Scientist: A tyrosine sits among the helices of this site, with two helices of a minibinder resting against it. The target is actin-related protein 2/3 complex subunit 5 from Basidiomycota.

The target sequence is MDSAYRKIDIDLYDQDALKEDELYEHDPRSAEEMLSDAQSKTQQARSLLARADVPAVLQLLLTSPPYGPPSPTLQKAQSLILSTIIETLSTTRTSDIPSILSNLNSDQLDWLMKYIYKSMSLITMDSNTPSAVLLNWHEKLTELSGTGSIVRVMTDRRRA

The starting binder is SRISRSALEAFLAFARYFDDPEEAGRIVFFFIKNDPEGARELLKALPPHVLRAIEEYLRREARQ

Here is the predicted structure of the unmutated complex.
């Protein structure tokens, strides 16, 4: 009774249904197209990383990221992007983070925070890699984007 | 400080409304495990209802 908020199967006729209608208007790409795009982007990202061009890597990976209904194909695309982002963050000196973040637009910054939180949620008690990196980037990203970005990330239905 | 006070406050205020509460809980646990001094310091400043949400989450994890 007092937990009614946990039992909400959202009725399509309320105000939340109107917001969900906006979410159903999404990227027309299939999961297979998103996987192909992710494979291409991660290949390009490796070349950019070889040149230490971290801003270009993040701009590339955080443009049109894969999202949508869960499927094995979509999950593969998402895993490729996530692992490449985390590798990129791990190669960056903490002092360089603010400069790199200044090259990203607000949508890219929100997606980056989503990937940071996804990685935090996937690290189990048995894995500590790369905890300090995630904490450093989370701190600097929050300083730049403010708490509004955290609210957006926590409530956005587009998941990393 | 490794954890921004305002970031932790915002995250914790919305953690119970995250549509995957197990994922939100794992993220909170990550912060506690990996920056316990930063987390402890910020937790002292949090409103009681946010602290109760954290305590409920930790109680569920401790049942293991």
């Amino acid at each position: 009774m007092d937990s009614a908020y946990r039992k909400i199967d959202i009725d399509l006729y309320d105000q939340d249904a109107l917001k969900e209608d906006e979410l159903y208007e999404h990227d027309p790409r299939s999961a297979e197209e998103m996987l192909s795009d992710a494979q291409s982007k991660t290949q390009q990202a490796r070349s950019l990383l070889a040149r230490a061009d971290v801003p270009a890597v993040l701009q590339l990976l955080l443009t049109s990221p894969p999202y949508g209904p869960p499927s094995p194909t979509l999950q593969k695309a998402q895993s490729l992007i996530l692992s490449t982002i985390i590798e990129t963050l791990s190669t960056t000196r903490t002092s360089d983070i603010p400069s790199i973040l200044s090259n990203l637009n607000s949508d890219q910054l929100d997606w980056l925070m989503k990937y940071i939180y996804k990685s935090m949620s996937l690290i189990t008690m048995d894995s500590n890699t790369p905890s300090a990196v995630l904490l450093n980037w989370h701190e600097k990203l929050t300083e730049l984007s403010g708490t509004g970005s955290i609210v957006r990330v926590m409530t956005d239905r587009r998941r990393a | 400080s490794r954890i921004s006070r305002s970031a932790l406050e915002a995250f914790l205020a919305f953690a119970r409304y995250f549509d995957d509460p197990e994922e939100a809980g794992r993220i909170v646990f990550f912060f506690i495990k990996n920056d316990p001094e930063g987390a402890r310091e910020l937790l002292k400043a949090l409103p009681p209802h946010v602290l109760r949400a954290i305590e409920e989450y930790l109680r569920r994890e401790a049942r293991q």

How do they meet?

Colleague: That tyrosine is the target's Y117. Binder helix 1 lies against it and the target's I150, V151 and M154, while helix 2 covers M120, L134 and L135. The binder's D19 and E23 form salt bridges with the target's R159 and K118, respectively. All structures and outcomes here are computed, so each verdict reflects a prediction and not an experiment.

Scientist: What comes of changing the binder's F to S at position 18, K to R at position 44 and Y to Q at position 57?

Colleague: Predicted binding is stronger, and this design becomes the incumbent, the best so far, on which further substitutions are made. Loop residue F18 rests on the target's M154 and R159, whereas S18 has no lasting contact. Position 44 stays off the interface, and Q57 only grazes the target's T124. These contacts don't explain the gain.

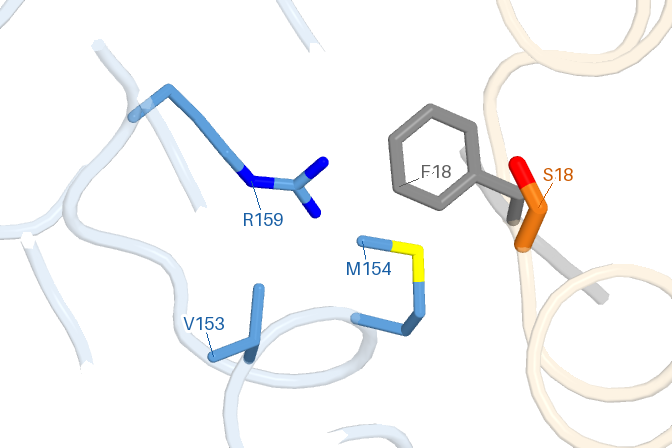
F to S at position 18, with the old side chain gray, the new one orange and target residues V153, M154 and R159 blue. Only one of the repeated predictions is pictured each time, with dashes for its possible hydrogen bonds; the text goes by what most predictions agree on, which may be fewer bonds.

Scientist: And A to E at position 13?

Colleague: Predicted binding is essentially unchanged, so the incumbent stays. Neither side chain at this helix 1 position keeps contact with the target.

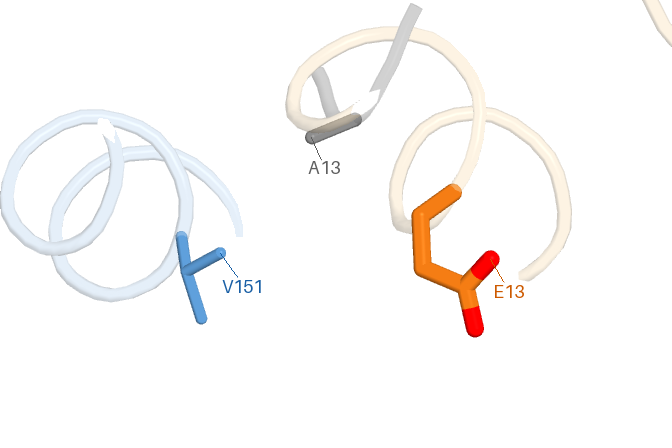
A to E at position 13, shown with the target's V151.

Scientist: What about Y to T at position 17, F to Q at position 29 and F to Y at position 30?

Colleague: That design has far weaker predicted binding and cannot be placed reliably. In the incumbent, Y17 is off the interface, F29 leans on the target's T124, and F30 nestles among its M120, S131, L134 and L135. A hydroxyl may be costly in that largely nonpolar patch, but any of the substitutions could contribute.

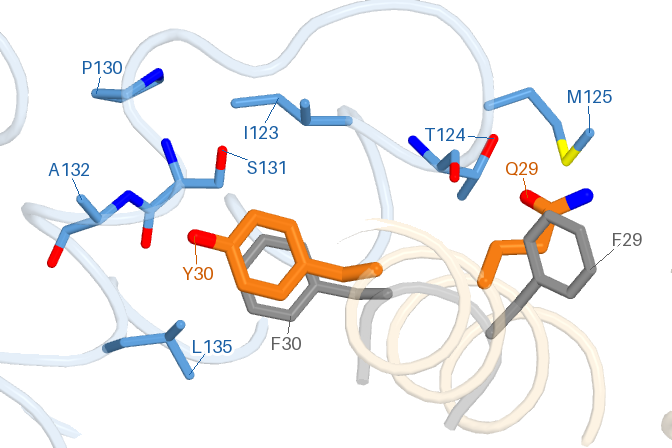
F to Y at position 30 and F to Q at position 29, overlaid on the incumbent's pose near target residues T124, S131 and L135.

Scientist: Suppose we take A to L at position 24, F to A at position 29 and K to N at position 33?

Colleague: Predicted binding is weaker. Positions 24 and 33 make no persistent target contact before or after, and A29 lacks the contact F29 has with the target's T124. All lie in helix 2, so an effect on that helix's own packing is possible.

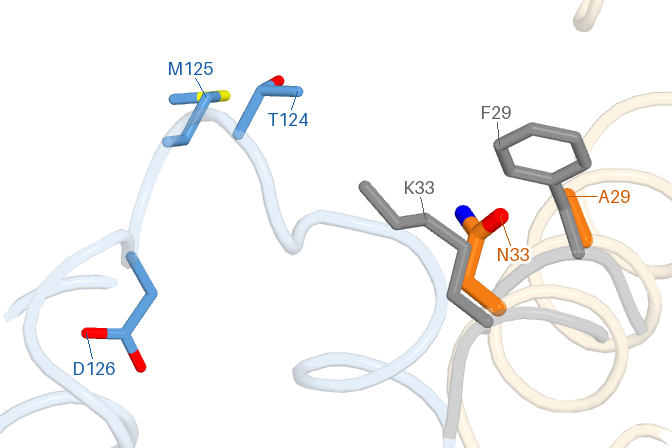
F to A at position 29 and K to N at position 33, with the target's T124, M125 and D126.

Scientist: How about S to K at position 4 with F to M at position 30?

Colleague: It gives much weaker predicted binding, with no trustworthy placement. S4 has no stable target contact in this incumbent, while F30 occupies the patch around the target's M120 and L135. Flexible methionine may replace a flat ring poorly, though the lysine's effect can't be separated out.

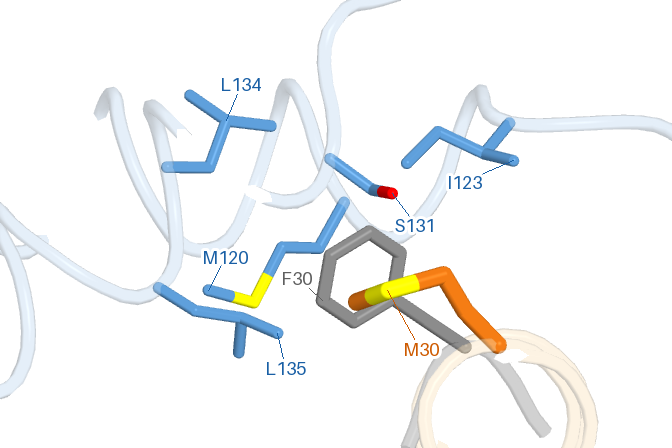
F to M at position 30, with target residues M120, I123, S131, L134 and L135.

Scientist: What does F to W at position 29 do alone?

Colleague: It leaves predicted binding about level, and the incumbent stands. W29 gives up the contact with the target's T124, which suggests that this contact matters little.

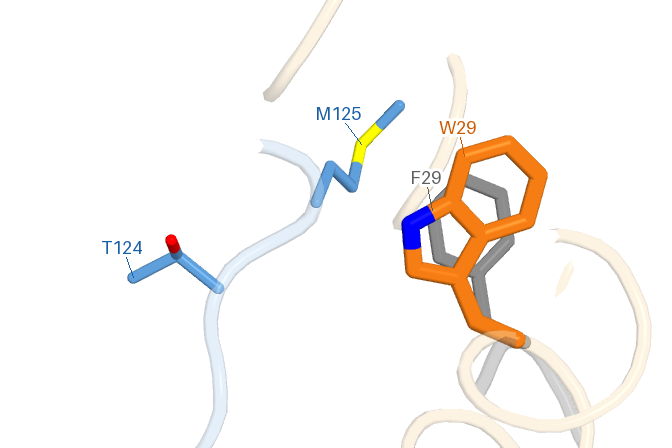
F to W at position 29, beside the target's T124 and M125.

Scientist: And E to Q at position 23 together with F to W at position 29?

Colleague: Now predicted binding is weaker. E23 pairs with the target's K118 and lies against S121, but neutral Q23 loses the salt bridge and only brushes S121. W29 again sits clear of the target and is harmless alone, so the missing charge is the likely cause.

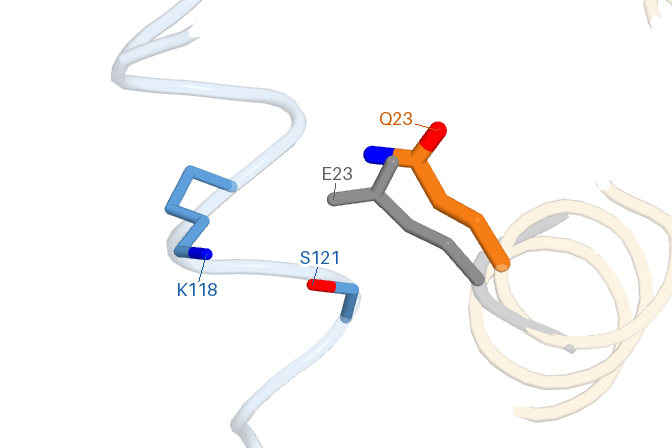
E to Q at position 23, with the target's K118 and S121.

Scientist: What follows from E to L at position 23, R to Y at position 26 and I to V at position 27?

Colleague: Far weaker predicted binding, and an uncertain pose. Besides the E23 salt bridge, the incumbent has R26 hydrogen bonding to the backbone of the target's S121, and I27 fitting against its Y117, M120 and S121. The design alters polar and nonpolar contacts together, so no single substitution takes the blame.

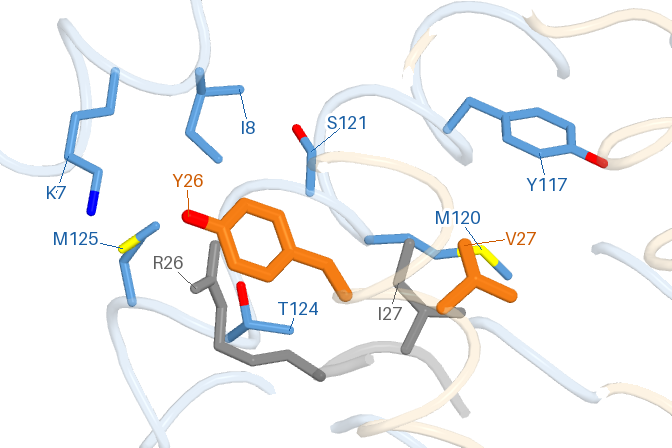
R to Y at position 26 and I to V at position 27, with target residues including Y117, M120 and S121.

Scientist: Take A to V at position 7, A to I at position 13 and F to L at position 30. What happens?

Colleague: Predicted binding is much weaker, and no dependable arrangement emerges. Beforehand, A7 skims the target's T142 and A13 is free of it. Leucine keeps the hydrophobic character of F30 but may not fill the same space by the target's L134 and L135. Extra bulk on helix 1 could also interfere.

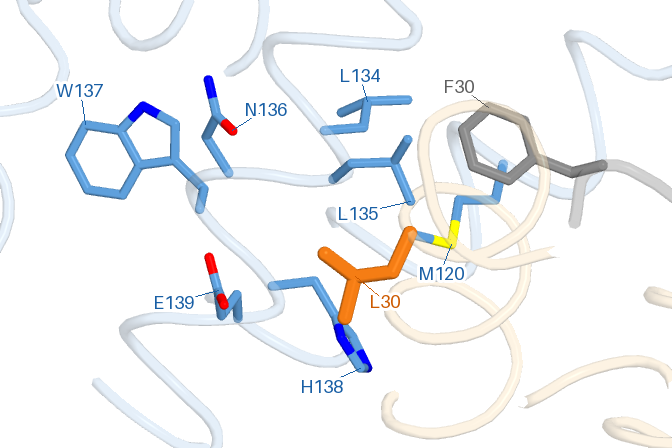
F to L at position 30, overlaid on the incumbent's pose near the target's M120, L134 and L135.

Scientist: How does the binder fare with R to Y at position 26, F to I at position 31 and N to E at position 34?

Colleague: Its predicted binding is far weaker, with the new contacts unresolved. In the incumbent, F31 presses on the target's M120 and L135, while R26 and N34 hydrogen bond to its S121 backbone and S131, respectively. Losing the ring or either bond might account for it.

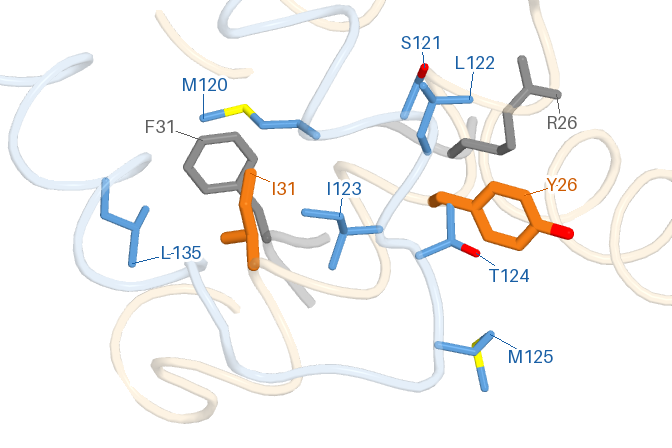
R to Y at position 26 and F to I at position 31, overlaid on the incumbent's pose near target residues M120, S121 and L135.

Scientist: And E to L at position 23 by itself?

Colleague: That alone makes predicted binding far weaker and leaves the pose in doubt. Leucine cannot form the salt bridge with the target's K118. Together with the glutamine result, this suggests that the position needs negative charge and tolerates a nonpolar group even less than a neutral polar one.

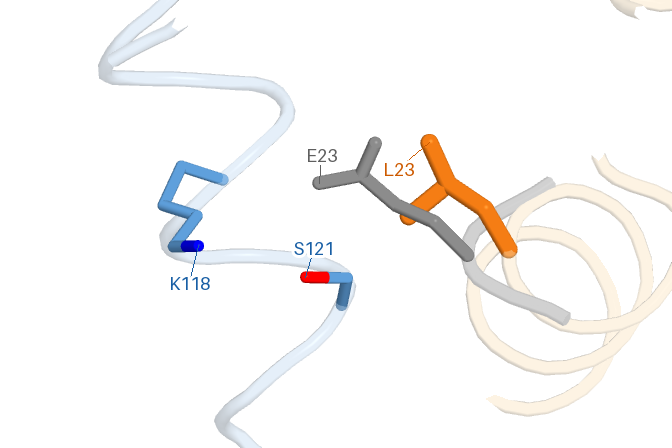
E to L at position 23, with the target's K118 and S121.

Scientist: What of I to L at position 27, F to Y at position 30 and N to F at position 34?

Colleague: Predicted binding comes out much weaker, without a credible pose. The original residues line helix 2, meeting the target from Y117 and M120 across to S131. Every design replacing F30 fares badly, which implicates it, although each carries other substitutions too.

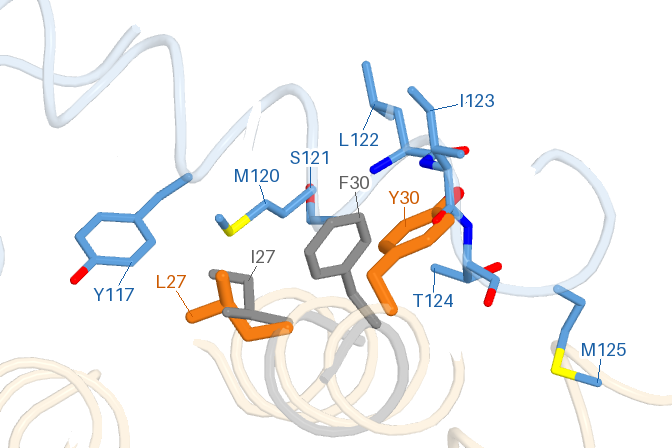
F to Y at position 30 and I to L at position 27, overlaid on the incumbent's pose near the target's Y117, M120 and I123.

Scientist: What about A to E at position 13 with N to M at position 34?

Colleague: Predicted binding is stronger, and both enter the new incumbent. M34 trades a hydrogen bond to the target's S131 for packing against S131, A132 and L135, plausibly extending the hydrophobic interface. E13 now meets the target's I150, while the binder's F14 gains contact with Y117 and its Y17 with M154. Since E13 alone changes little, M34 probably drives the gain, by itself or with E13.

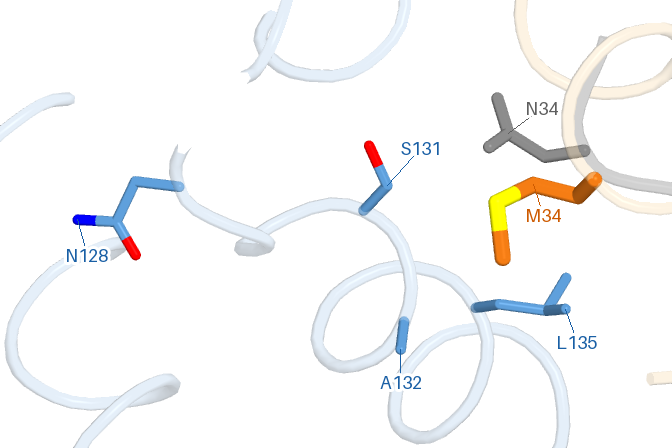
N to M at position 34, with target residues N128, S131, A132 and L135.

Scientist: And S to A at position 6?

Colleague: The result is stronger predicted binding, so A6 is carried forward. Both residues only graze the target's T142, leaving the gain unexplained by contacts. Alanine favors helices more than serine does and may steady the start of helix 1.

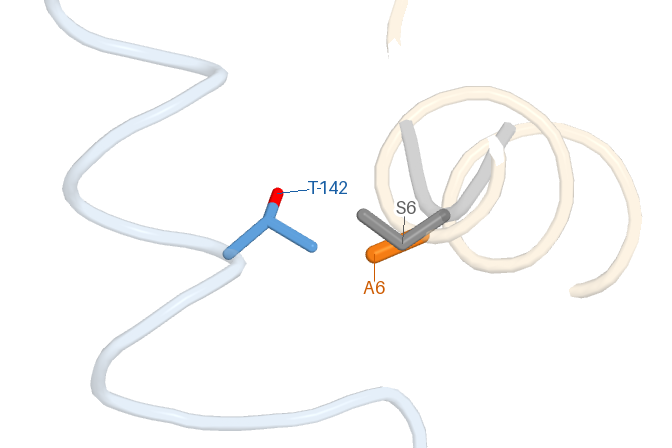
S to A at position 6, beside the target's T142.

Scientist: How about A to S at position 7 and A to G at position 10?

Colleague: Predicted binding is far weaker. A7 lightly touches the target's H138, E139 and T142, while S7 hydrogen bonds to H138 and rests on E139. However, G10 retains only glancing contacts where A10 sits against the target's I150, and the binder's E23 loses its salt bridge to K118. Both substitutions may loosen the helix, outweighing the new bond.

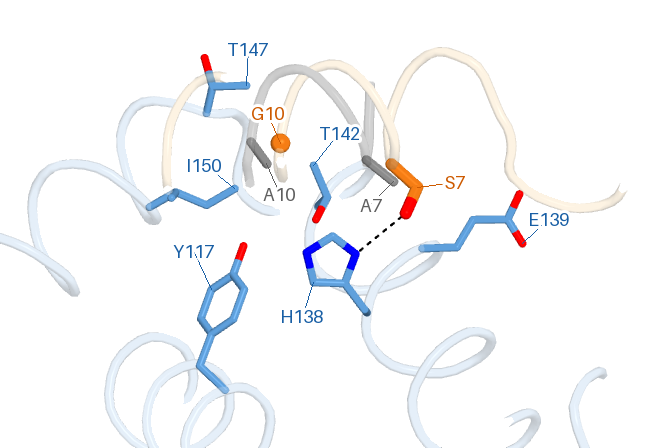
A to G at position 10 and A to S at position 7, with target residues including H138, E139 and I150.

Scientist: What do A to S at position 6 and E to Q at position 9 give?

Colleague: Much weaker predicted binding. Position 6 now brushes the target's T147 instead of T142, and position 9 remains off the interface. The binder's S4 loses a hydrogen bond to the target's E139, E13 leaves I150 and F14 leaves Y117, though F11, F14 and F31 find new packing. Restoring serine probably undoes the earlier gain, and Q9 may add to the loss.

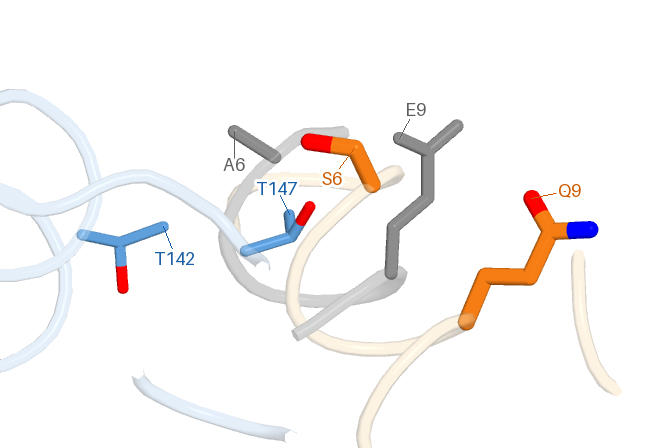
A to S at position 6 and E to Q at position 9, with the target's T142 and T147.

Scientist: And F to A at position 29 on its own?

Colleague: Predicted binding becomes far weaker, although neither residue holds a target contact in this background. The binder shifts, again losing those S4, E13 and F14 contacts, while A10 settles against the target's T147 and F11 against I150 and M154. Since tryptophan is tolerated in the earlier incumbent, a large aromatic here may support the binder's shape or orientation.

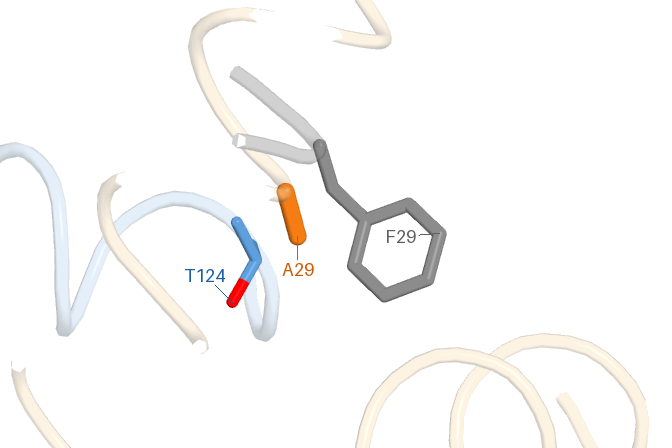
F to A at position 29, with the target's T124.

Scientist: Which design is best overall?

Colleague: The incumbent carrying A6, E13, S18, M34, R44 and Q57. Its predicted binding is far stronger than the starting binder's, and its interface is modelled with confidence.

Its sequence is SRISRAALEAFLEFARYSDDPEEAGRIVFFFIKMDPEGARELLRALPPHVLRAIEEQLRREARQ

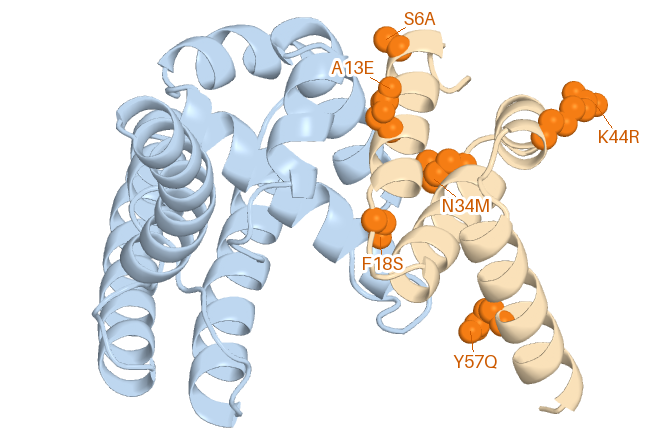
The whole final complex, with the target pale blue, the binder pale orange and side chains that differ from the start as orange spheres.

Scientist: So what does this target want from a binder?

Colleague: The predictions favor a hydrophobic face on helix 2, with I27, F30, F31 and M34 covering the target's Y117, M120 and the surface around L135. On helix 1, they favor aromatic F11, F14 and Y17 over the target's Y117 and M154, A10 and E13 against I150, and helix-forming alanines at positions 6 and 7.

Among polar contacts, the best supported is an acidic residue at binder position 23 facing the target's K118. The binder's S4, D19 and R26 also engage E139, R159 and the S121 backbone, respectively, though no design isolates their roles. The predictions argue against removing the charge at position 23 or shrinking position 29 to alanine and, less certainly, against replacing F30 or putting serine and glycine in place of the helix 1 alanines.